The target is a bacterial CheW-like domain-containing protein, represented here by a sequence that may cover only one domain.

Target sequence: MERMTQVAATATGPEAAVTDPQAMEHQAMERVAARRRDGQAGLPFCCLYHGGRRLAVGVAELRAILTPGPVTPLPDAPPHLLGVIHWRGEVLPLLDGDQLLGPGAGAERFLVFENGGVPVAVRLRGGAALTHVAEEEVVAPEGMQVSAHTRAVFLHQGERVEVLEVAELLDAYRV

The starting binder is a 66-residue minibinder: MKKFVSKAERYKYFLKFWLKFQELMSILELAKLLQFYEELMKMSDEEAEKKMENPPKFMREIMKKQ

Co-folded model of the target and the binder:
Amino acid sequence: MERMTQVAATATGPEAAVTDPQAMEHQAMERVAARRRDGQAGLPFCCLYHGGRRLAVGVAELRAILTPGPVTPLPDAPPHLLGVIHWRGEVLPLLDGDQLLGPGAGAERFLVFENGGVPVAVRLRGGAALTHVAEEEVVAPEGMQVSAHTRAVFLHQGERVEVLEVAELLDAYRV
Amino acid sequence: MKKFVSKAERYKYFLKFWLKFQELMSILELAKLLQFYEELMKMSDEEAEKKMENPPKFMREIMKKQ
């Protein structure tokens, strides 16, 4: 996964960005990842260790994983809304994963999700790593004690990982 | 007479809407508001004035929740 840098304020972007280097790099990284994983077909997840819990998000829900950059606060915003960030010429809200999921520790990342046709970012802590899981190993949480907003569970290296339902998580929180 | 709509006026329009309606918005509605504000900053003065007087449907729906 390539690190993405938030674009600072109103810099005039190259309007002939058809060959945008970030898009080219993103595409190349996807090809490399797919080639490495073809020997074991499975569902791709972004796994992270936030607040002492092993969590995962489906890669299909992610548009980007960013290193932290400038955040512009909004006046009178609630604690879970850190402010706004710039990404690829767009302005999007940044939510605090510590408020949504409980306190975390370690390195920050901004995960940009696709939700309802618009991007929303969440600041999460802990590392982020890609993994593939065989579809039959991903099970519904029926009858299990799981955190809120968990849509599935799988085992990774002997530990239980809870897959977040991002759309439900974001719908549970209001400005 | 407001034929000229400065970028500061466009920012103040966004900020007034945010402050008045923030408790009535979902995160998705905020994301749409931010997209609209970005578009508003790129418009000509005449287009911006029209849009500020006749905002998009999602903004009008937020206003009705009051």

The site on the target has a largely hydrophobic strand surface, including V84, V91, L92, P93, L95, V118 and V120. It is flanked by the loop from L74 to L81 and by the C-terminal stretch from L170 to V175. The binder rests its second helix on the strands, while its first helix and the following loop meet the target's loop and tail. All structures and binding outcomes described here are computational estimates, and none has been measured.

## Trial 1: L34→E

L34, in the binder's second helix, nestles against the target's V84, V91, L92 and P93. Replacing it with glutamate is predicted to diminish binding greatly, and no reliable binding mode emerges. The likely reason is that a carboxylate would have to shed its water on a nonpolar patch with no compensating partner. The starting design remains the incumbent, the best design so far.

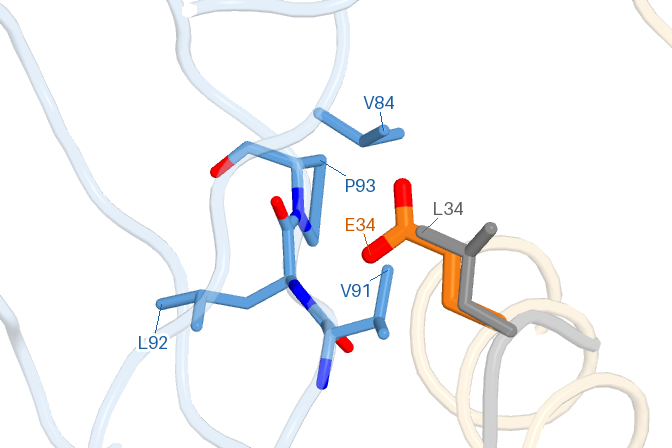
L34→E overlaid on the earlier design's pose near V84, V91, L92 and P93, with the old side chain gray, the new one orange and target residues blue. The close-ups each come from a single predicted structure, whose polar contacts are dashed; the text counts only contacts that most of the models share.

## Trial 2: Q22→R

The binder's loop residue Q22 lies against target D76 and hydrogen-bonds to its backbone. With arginine here, predicted affinity increases sharply, and the variant becomes the incumbent. R22 keeps the same contacts, while binder L28 and E38 newly reach target G116 and V91. A positive charge near the acidic D76 may help, although the model shows no salt bridge and the contacts do not fully explain the gain.

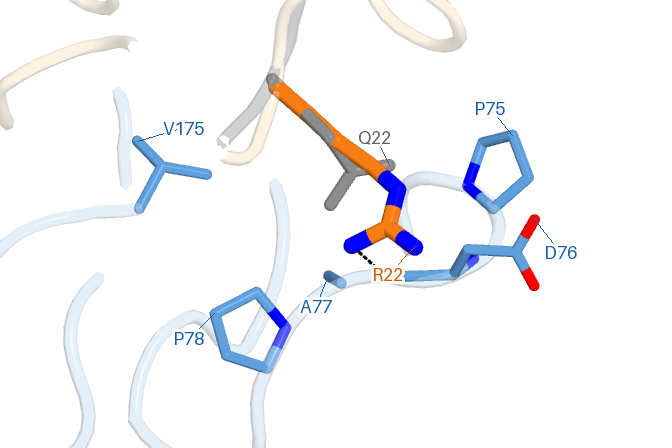
Q22→R beside target P75, D76, A77, P78 and V175.

## Trial 3: R22→Y + I27→M

Binder R22 holds the backbone of target D76, and I27, in the second helix, contacts target L95, V120 and Y173. The modelled interaction gets much weaker, with no dependable pose, so the incumbent stays. Tyrosine may forfeit a useful charge, or methionine may fit poorly, but their effects cannot be separated.

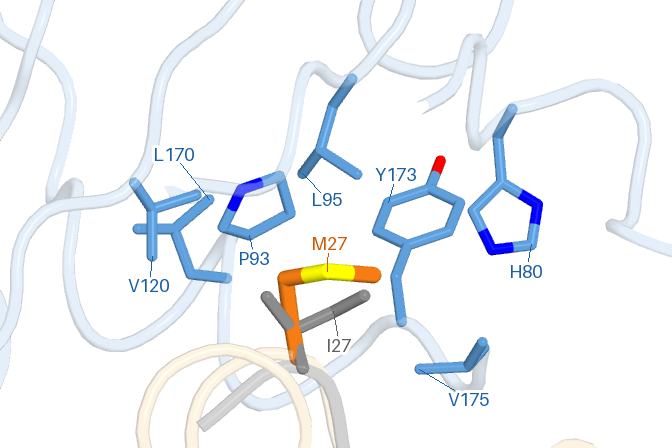
I27→M among target P93, L95, V120, L170, Y173 and V175.

## Trial 4: L19→F + M25→E + L34→N

In the incumbent, L19 of the first helix touches target P75, loop residue M25 forms a backbone hydrogen bond with V175, and L34 covers the patch around V84 and L92. This variant is expected to be a far weaker binder and is dropped. It cannot be placed with confidence. A polar residue at 34 is a plausible cause, given trial 1, though the other replacements may contribute.

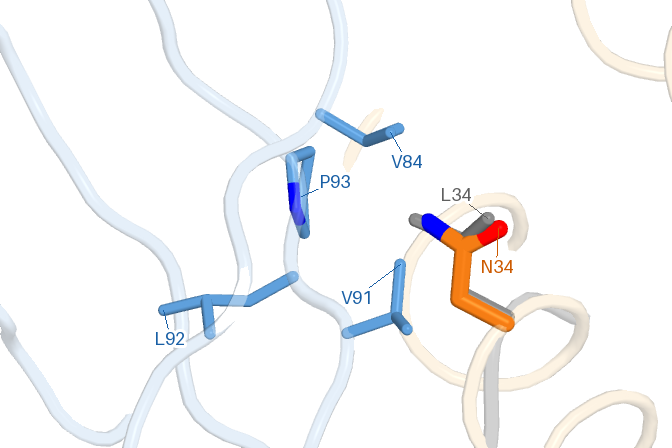
L34→N superimposed on the earlier pose, with target V84, V91, L92 and P93.

## Trial 5: W18→R + E23→D

W18, in the binder's first helix, spreads over target L74, P75, A77, L81 and V175 and hydrogen-bonds to the P75 backbone. Loop residue E23 only grazes V175. The pair is predicted to boost binding and is carried forward.

R18 retains the L74 contact and hydrogen-bonds to the backbones of both P75 and V175, while D23 brushes R174. Binder R22, M25 and I27 gain contacts with the target's tail, although L19, R22 and L28 lose some elsewhere. Bridging loop and tail may outweigh the lost aromatic surface, but neither replacement is tested alone.

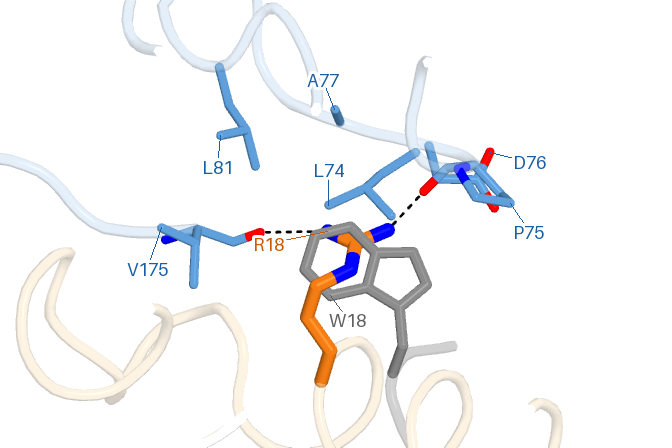
W18→R with target L74, P75, D76, A77, L81 and V175.

## Trial 6: A31→M + L34→V

Both positions lie in the binder's second helix, with A31 against target P93 and L34 against V84, L92 and P93. Predicted affinity decreases steeply, leaving the incumbent in place. No convincing complex is found. Methionine may crowd a space suited to alanine, and the shorter valine may fail to reach its partners, so preserving hydrophobicity is apparently not enough.

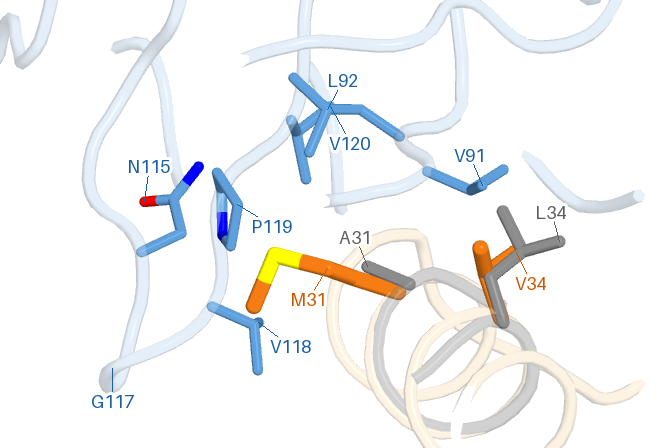
L34→V + A31→M laid over the earlier pose, near target V91, L92, N115, V118 and V120.

## Trial 7: S26→A + I27→E + L28→Y

The binder's S26 skims the target's tail, I27 meets L95, V120, L170 and Y173, and L28 leans on N115. The variant is far inferior by the score and is set aside. Its pose is uncertain. A charge in the hydrophobic surroundings of position 27 is the most obvious suspect, although the bulky Y28 or the lost serine hydroxyl could also matter.

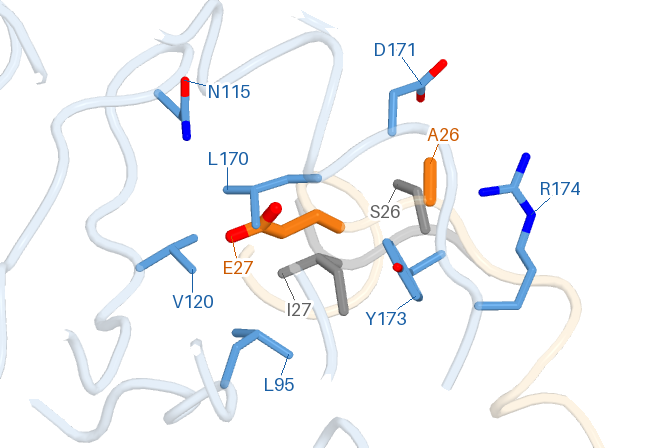
I27→E + S26→A placed on the earlier pose, with target L95, V120, L170, D171, Y173 and R174.

## Trial 8: L15→K + L24→I + L30→I

Binder L15 contacts target P75 from the first helix, L24 lightly touches R174 from the loop, and L30 meets L81 and V175 from the second helix. Together the replacements are predicted to diminish binding severely, and the incumbent stands. With no trustworthy pose to inspect, the cause is open. Lysine may suit the proline contact poorly, or isoleucine's branching near the backbone may disturb the fit at 30.

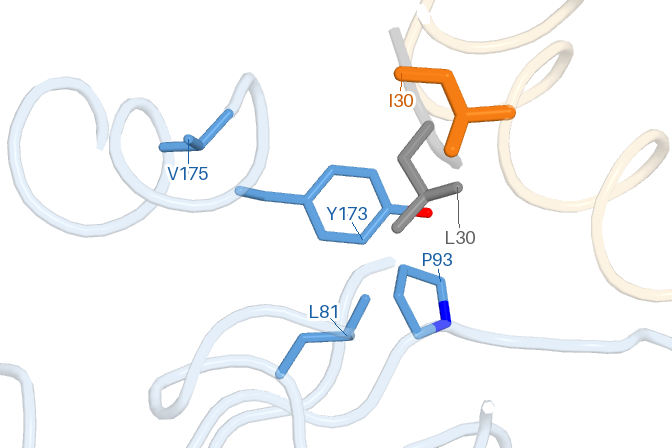
L30→I near target L81, P93, Y173 and V175.

## Trial 9: L15→M + L28→R

The binder's L15 and L28 rest on target P75 and N115, respectively. The modelled interaction gets weaker, and the pair is not kept. Both contacts survive, and R28 even adds a hydrogen bond to N115, so the contacts do not account for the decline. Immobilizing longer, flexible side chains may cost more than that bond returns.

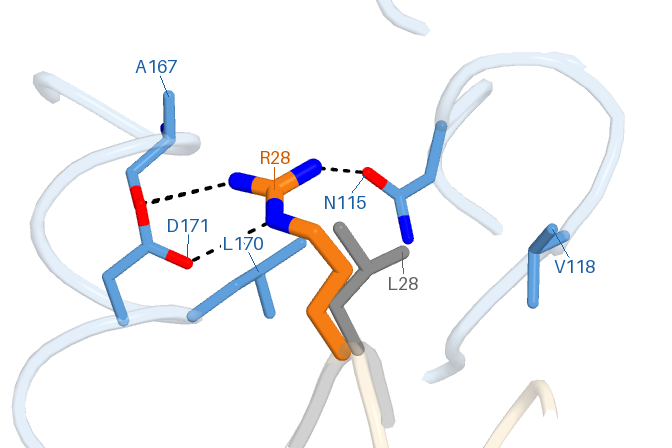
L28→R beside target N115, V118, A167, L170 and D171.

## Trial 10: Y11→H + R18→Y

Y11, in the binder's first helix, just reaches target P75, while R18 touches L74 and links the P75 and V175 backbones. Predicted affinity is essentially unchanged, so the incumbent is retained.

H11 makes no lasting contact. Y18 keeps the hydrogen bond to P75 and lies against L74, P75 and V175, but loses the bond to V175. Neighboring contacts shift in both directions. Aromatic surface may therefore compensate for some hydrogen bonding at this position.

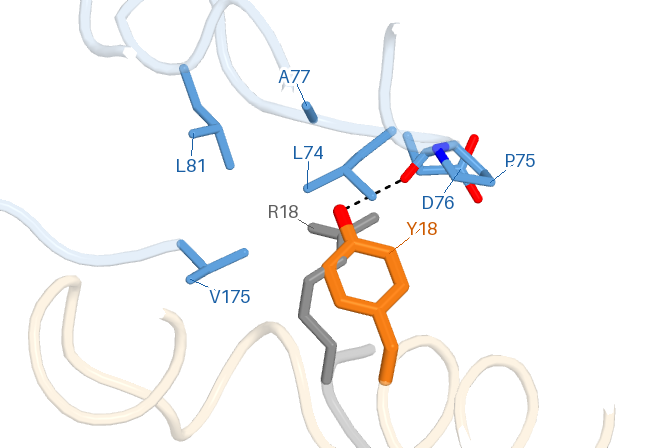
R18→Y with target L74, P75, D76, A77, L81 and V175.

## Trial 11: S26→T

The binder's loop residue S26 makes only glancing contact with target D171, Y173, R174 and V175. Threonine leaves the modelled interaction about as strong as before and is not adopted. T26 sits against R174, suggesting that there is room for an extra methyl group but little benefit from it.

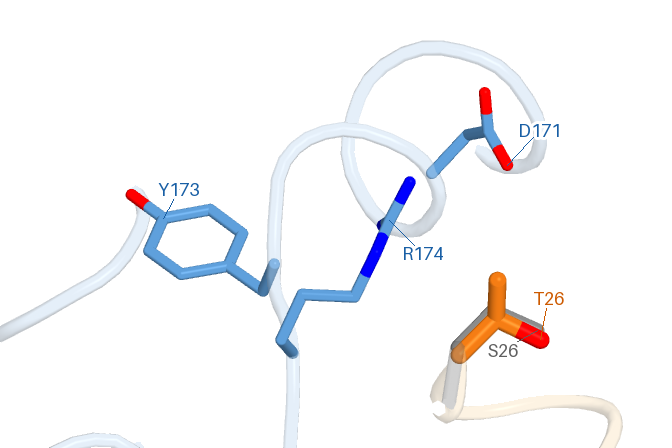
S26→T near target D171, Y173 and R174.

## Trial 12: L24→V + L28→A + E53→G

Binder L24 grazes target R174, L28 contacts N115, and E53, in the third helix, has no persistent target partner. This variant is expected to be a stronger binder and becomes the incumbent.

V24 still brushes R174, A28 only skims N115 and V118, and G53 stays clear of the target. Binder R18, M25 and I27 lose contacts with L74, V175 and Y173, respectively, so the contacts do not explain the improvement. Smaller side chains might ease the fit, but no single replacement can be credited.

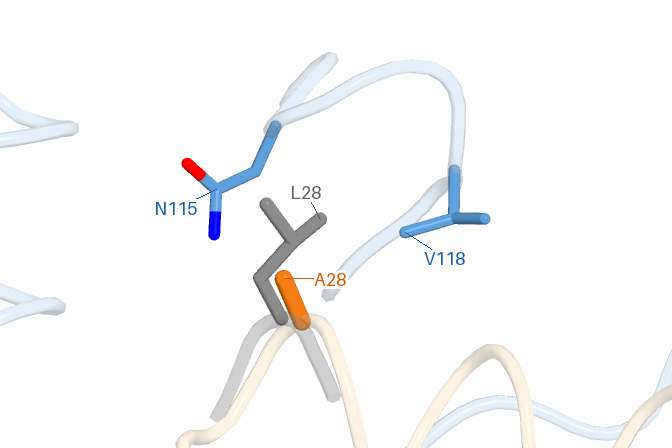
L28→A beside target N115 and V118.

## Trial 13: K16→D

K16 lies in the binder's first helix and does not consistently touch the target. Reversing its charge makes little difference to predicted affinity, and the incumbent stays. D16 also lacks a partner, which probably explains the tolerance. The contacts lost in trial 12 return, while binder I27 loses L170 and V175.

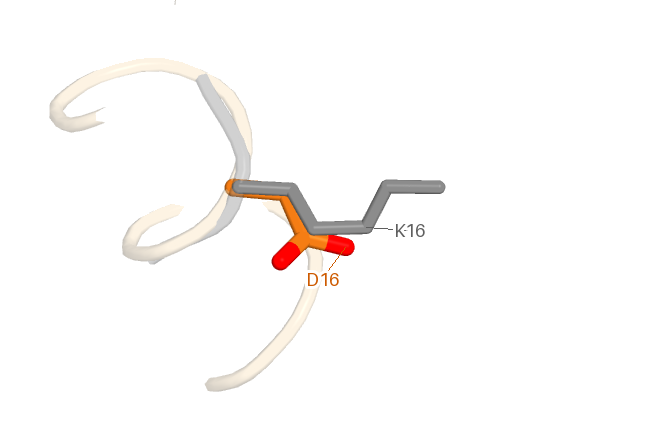
K16→D, with no target residue close enough to be drawn.

## Trial 14: R22→L + L30→E

Binder R22 hydrogen-bonds to the backbones of target D76 and V175, and L30 sits against L81 and V175. The double replacement is far inferior by the score and is discarded. No credible pose is obtained. Leucine cannot make side-chain hydrogen bonds, and glutamate brings charge to a hydrophobic contact, so either change could be responsible.

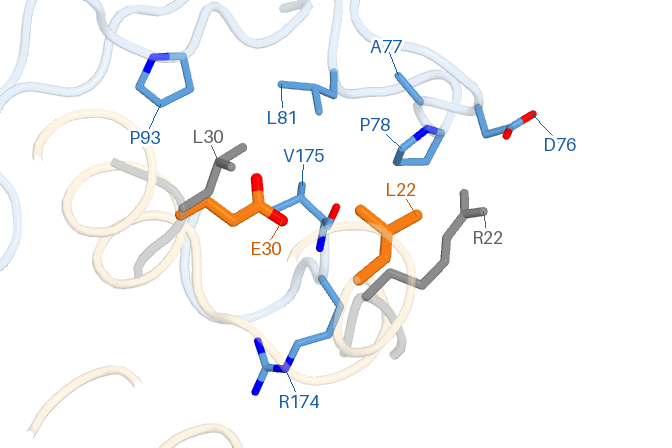
R22→L + L30→E overlaid on the earlier pose, with target D76, A77, P78, L81, R174 and V175.

## Trial 15: I27→A

The binder's I27 now contacts target L95, V120, L170 and V175. With alanine, the modelled interaction holds roughly steady, and the incumbent is kept. A27 touches only V120, while binder L30 gains contact with P93. Despite its broad reach, isoleucine seems dispensable, so the decline in trial 7 is unlikely to reflect its removal alone.

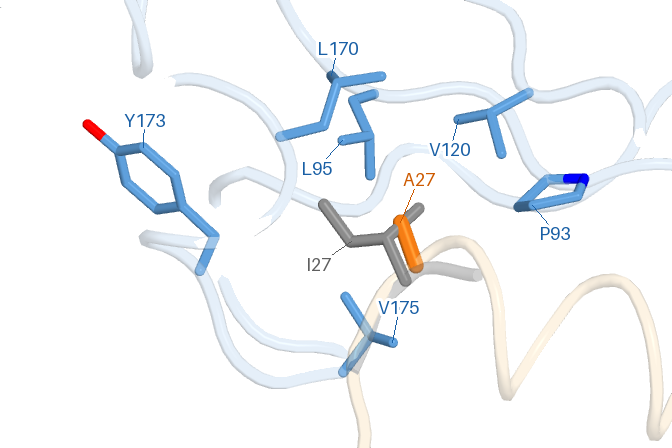
I27→A among target P93, L95, V120, L170, Y173 and V175.

## Trial 16: Y11→P + V24→Q + Q35→F

All three binder residues touch the target lightly: Y11 at P75, V24 at R174, and Q35, in the second helix, at E90, V118 and P119. Predicted affinity decreases, and the variant is not carried forward.

Neither P11 nor F35 finds a steady partner, and Q24 remains peripheral. Binder R22 gains a salt bridge with D76, and both R18 and R22 add contact with V175. However, F14 loses L74, I27 loses L170, and M25 loses its backbone bond to V175. Proline may distort the first helix, though its effect is not isolated.

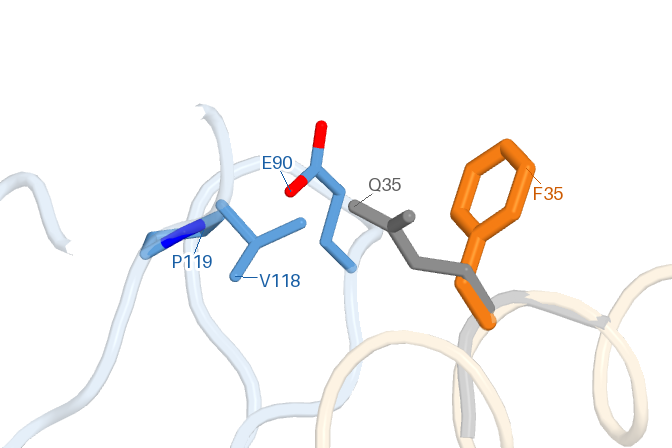
Q35→F near target E90, V118 and P119.

## What the target wants

The best design overall comes from trial 12. It carries W18→R + Q22→R + E23→D + L24→V + L28→A + E53→G, has a confidently predicted interface, and is expected to be a far stronger binder than the starting design.

Final sequence: MKKFVSKAERYKYFLKFRLKFRDVMSIAELAKLLQFYEELMKMSDEEAEKKMGNPPKFMREIMKKQ

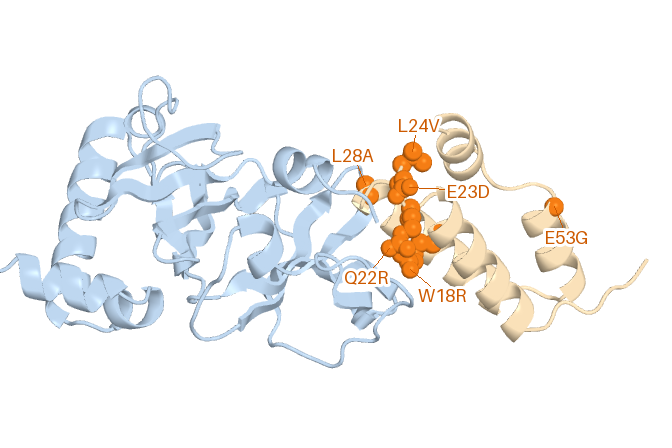
The final complex, with the target pale blue, the binder pale orange and side chains that differ from the start shown as orange spheres.

The predictions favor a hydrophobic face on the binder's second helix, with L34 on target V84, V91, L92 and P93. L30 and the small A31 are also worth retaining, although they were changed only in combinations. Position 27 accepts isoleucine or alanine, and alanine suffices at 28.

Along the target's loop, the favored design keeps F14, L15 and L19 for nonpolar contact, while R18, R22 and the M25 backbone hydrogen-bond to the main chain at target P75, D76 and V175. Arginine at 22 is the clearest single predicted gain, whereas 18 also accommodates tyrosine. Positions 16 and 26 tolerate the replacements tried.

Above all, the predictions argue against charge at 34. With less certainty, they discourage polar or shorter residues there, acidic residues at 27 and 30, added bulk at 28 and 31, and giving up the arginine at 22.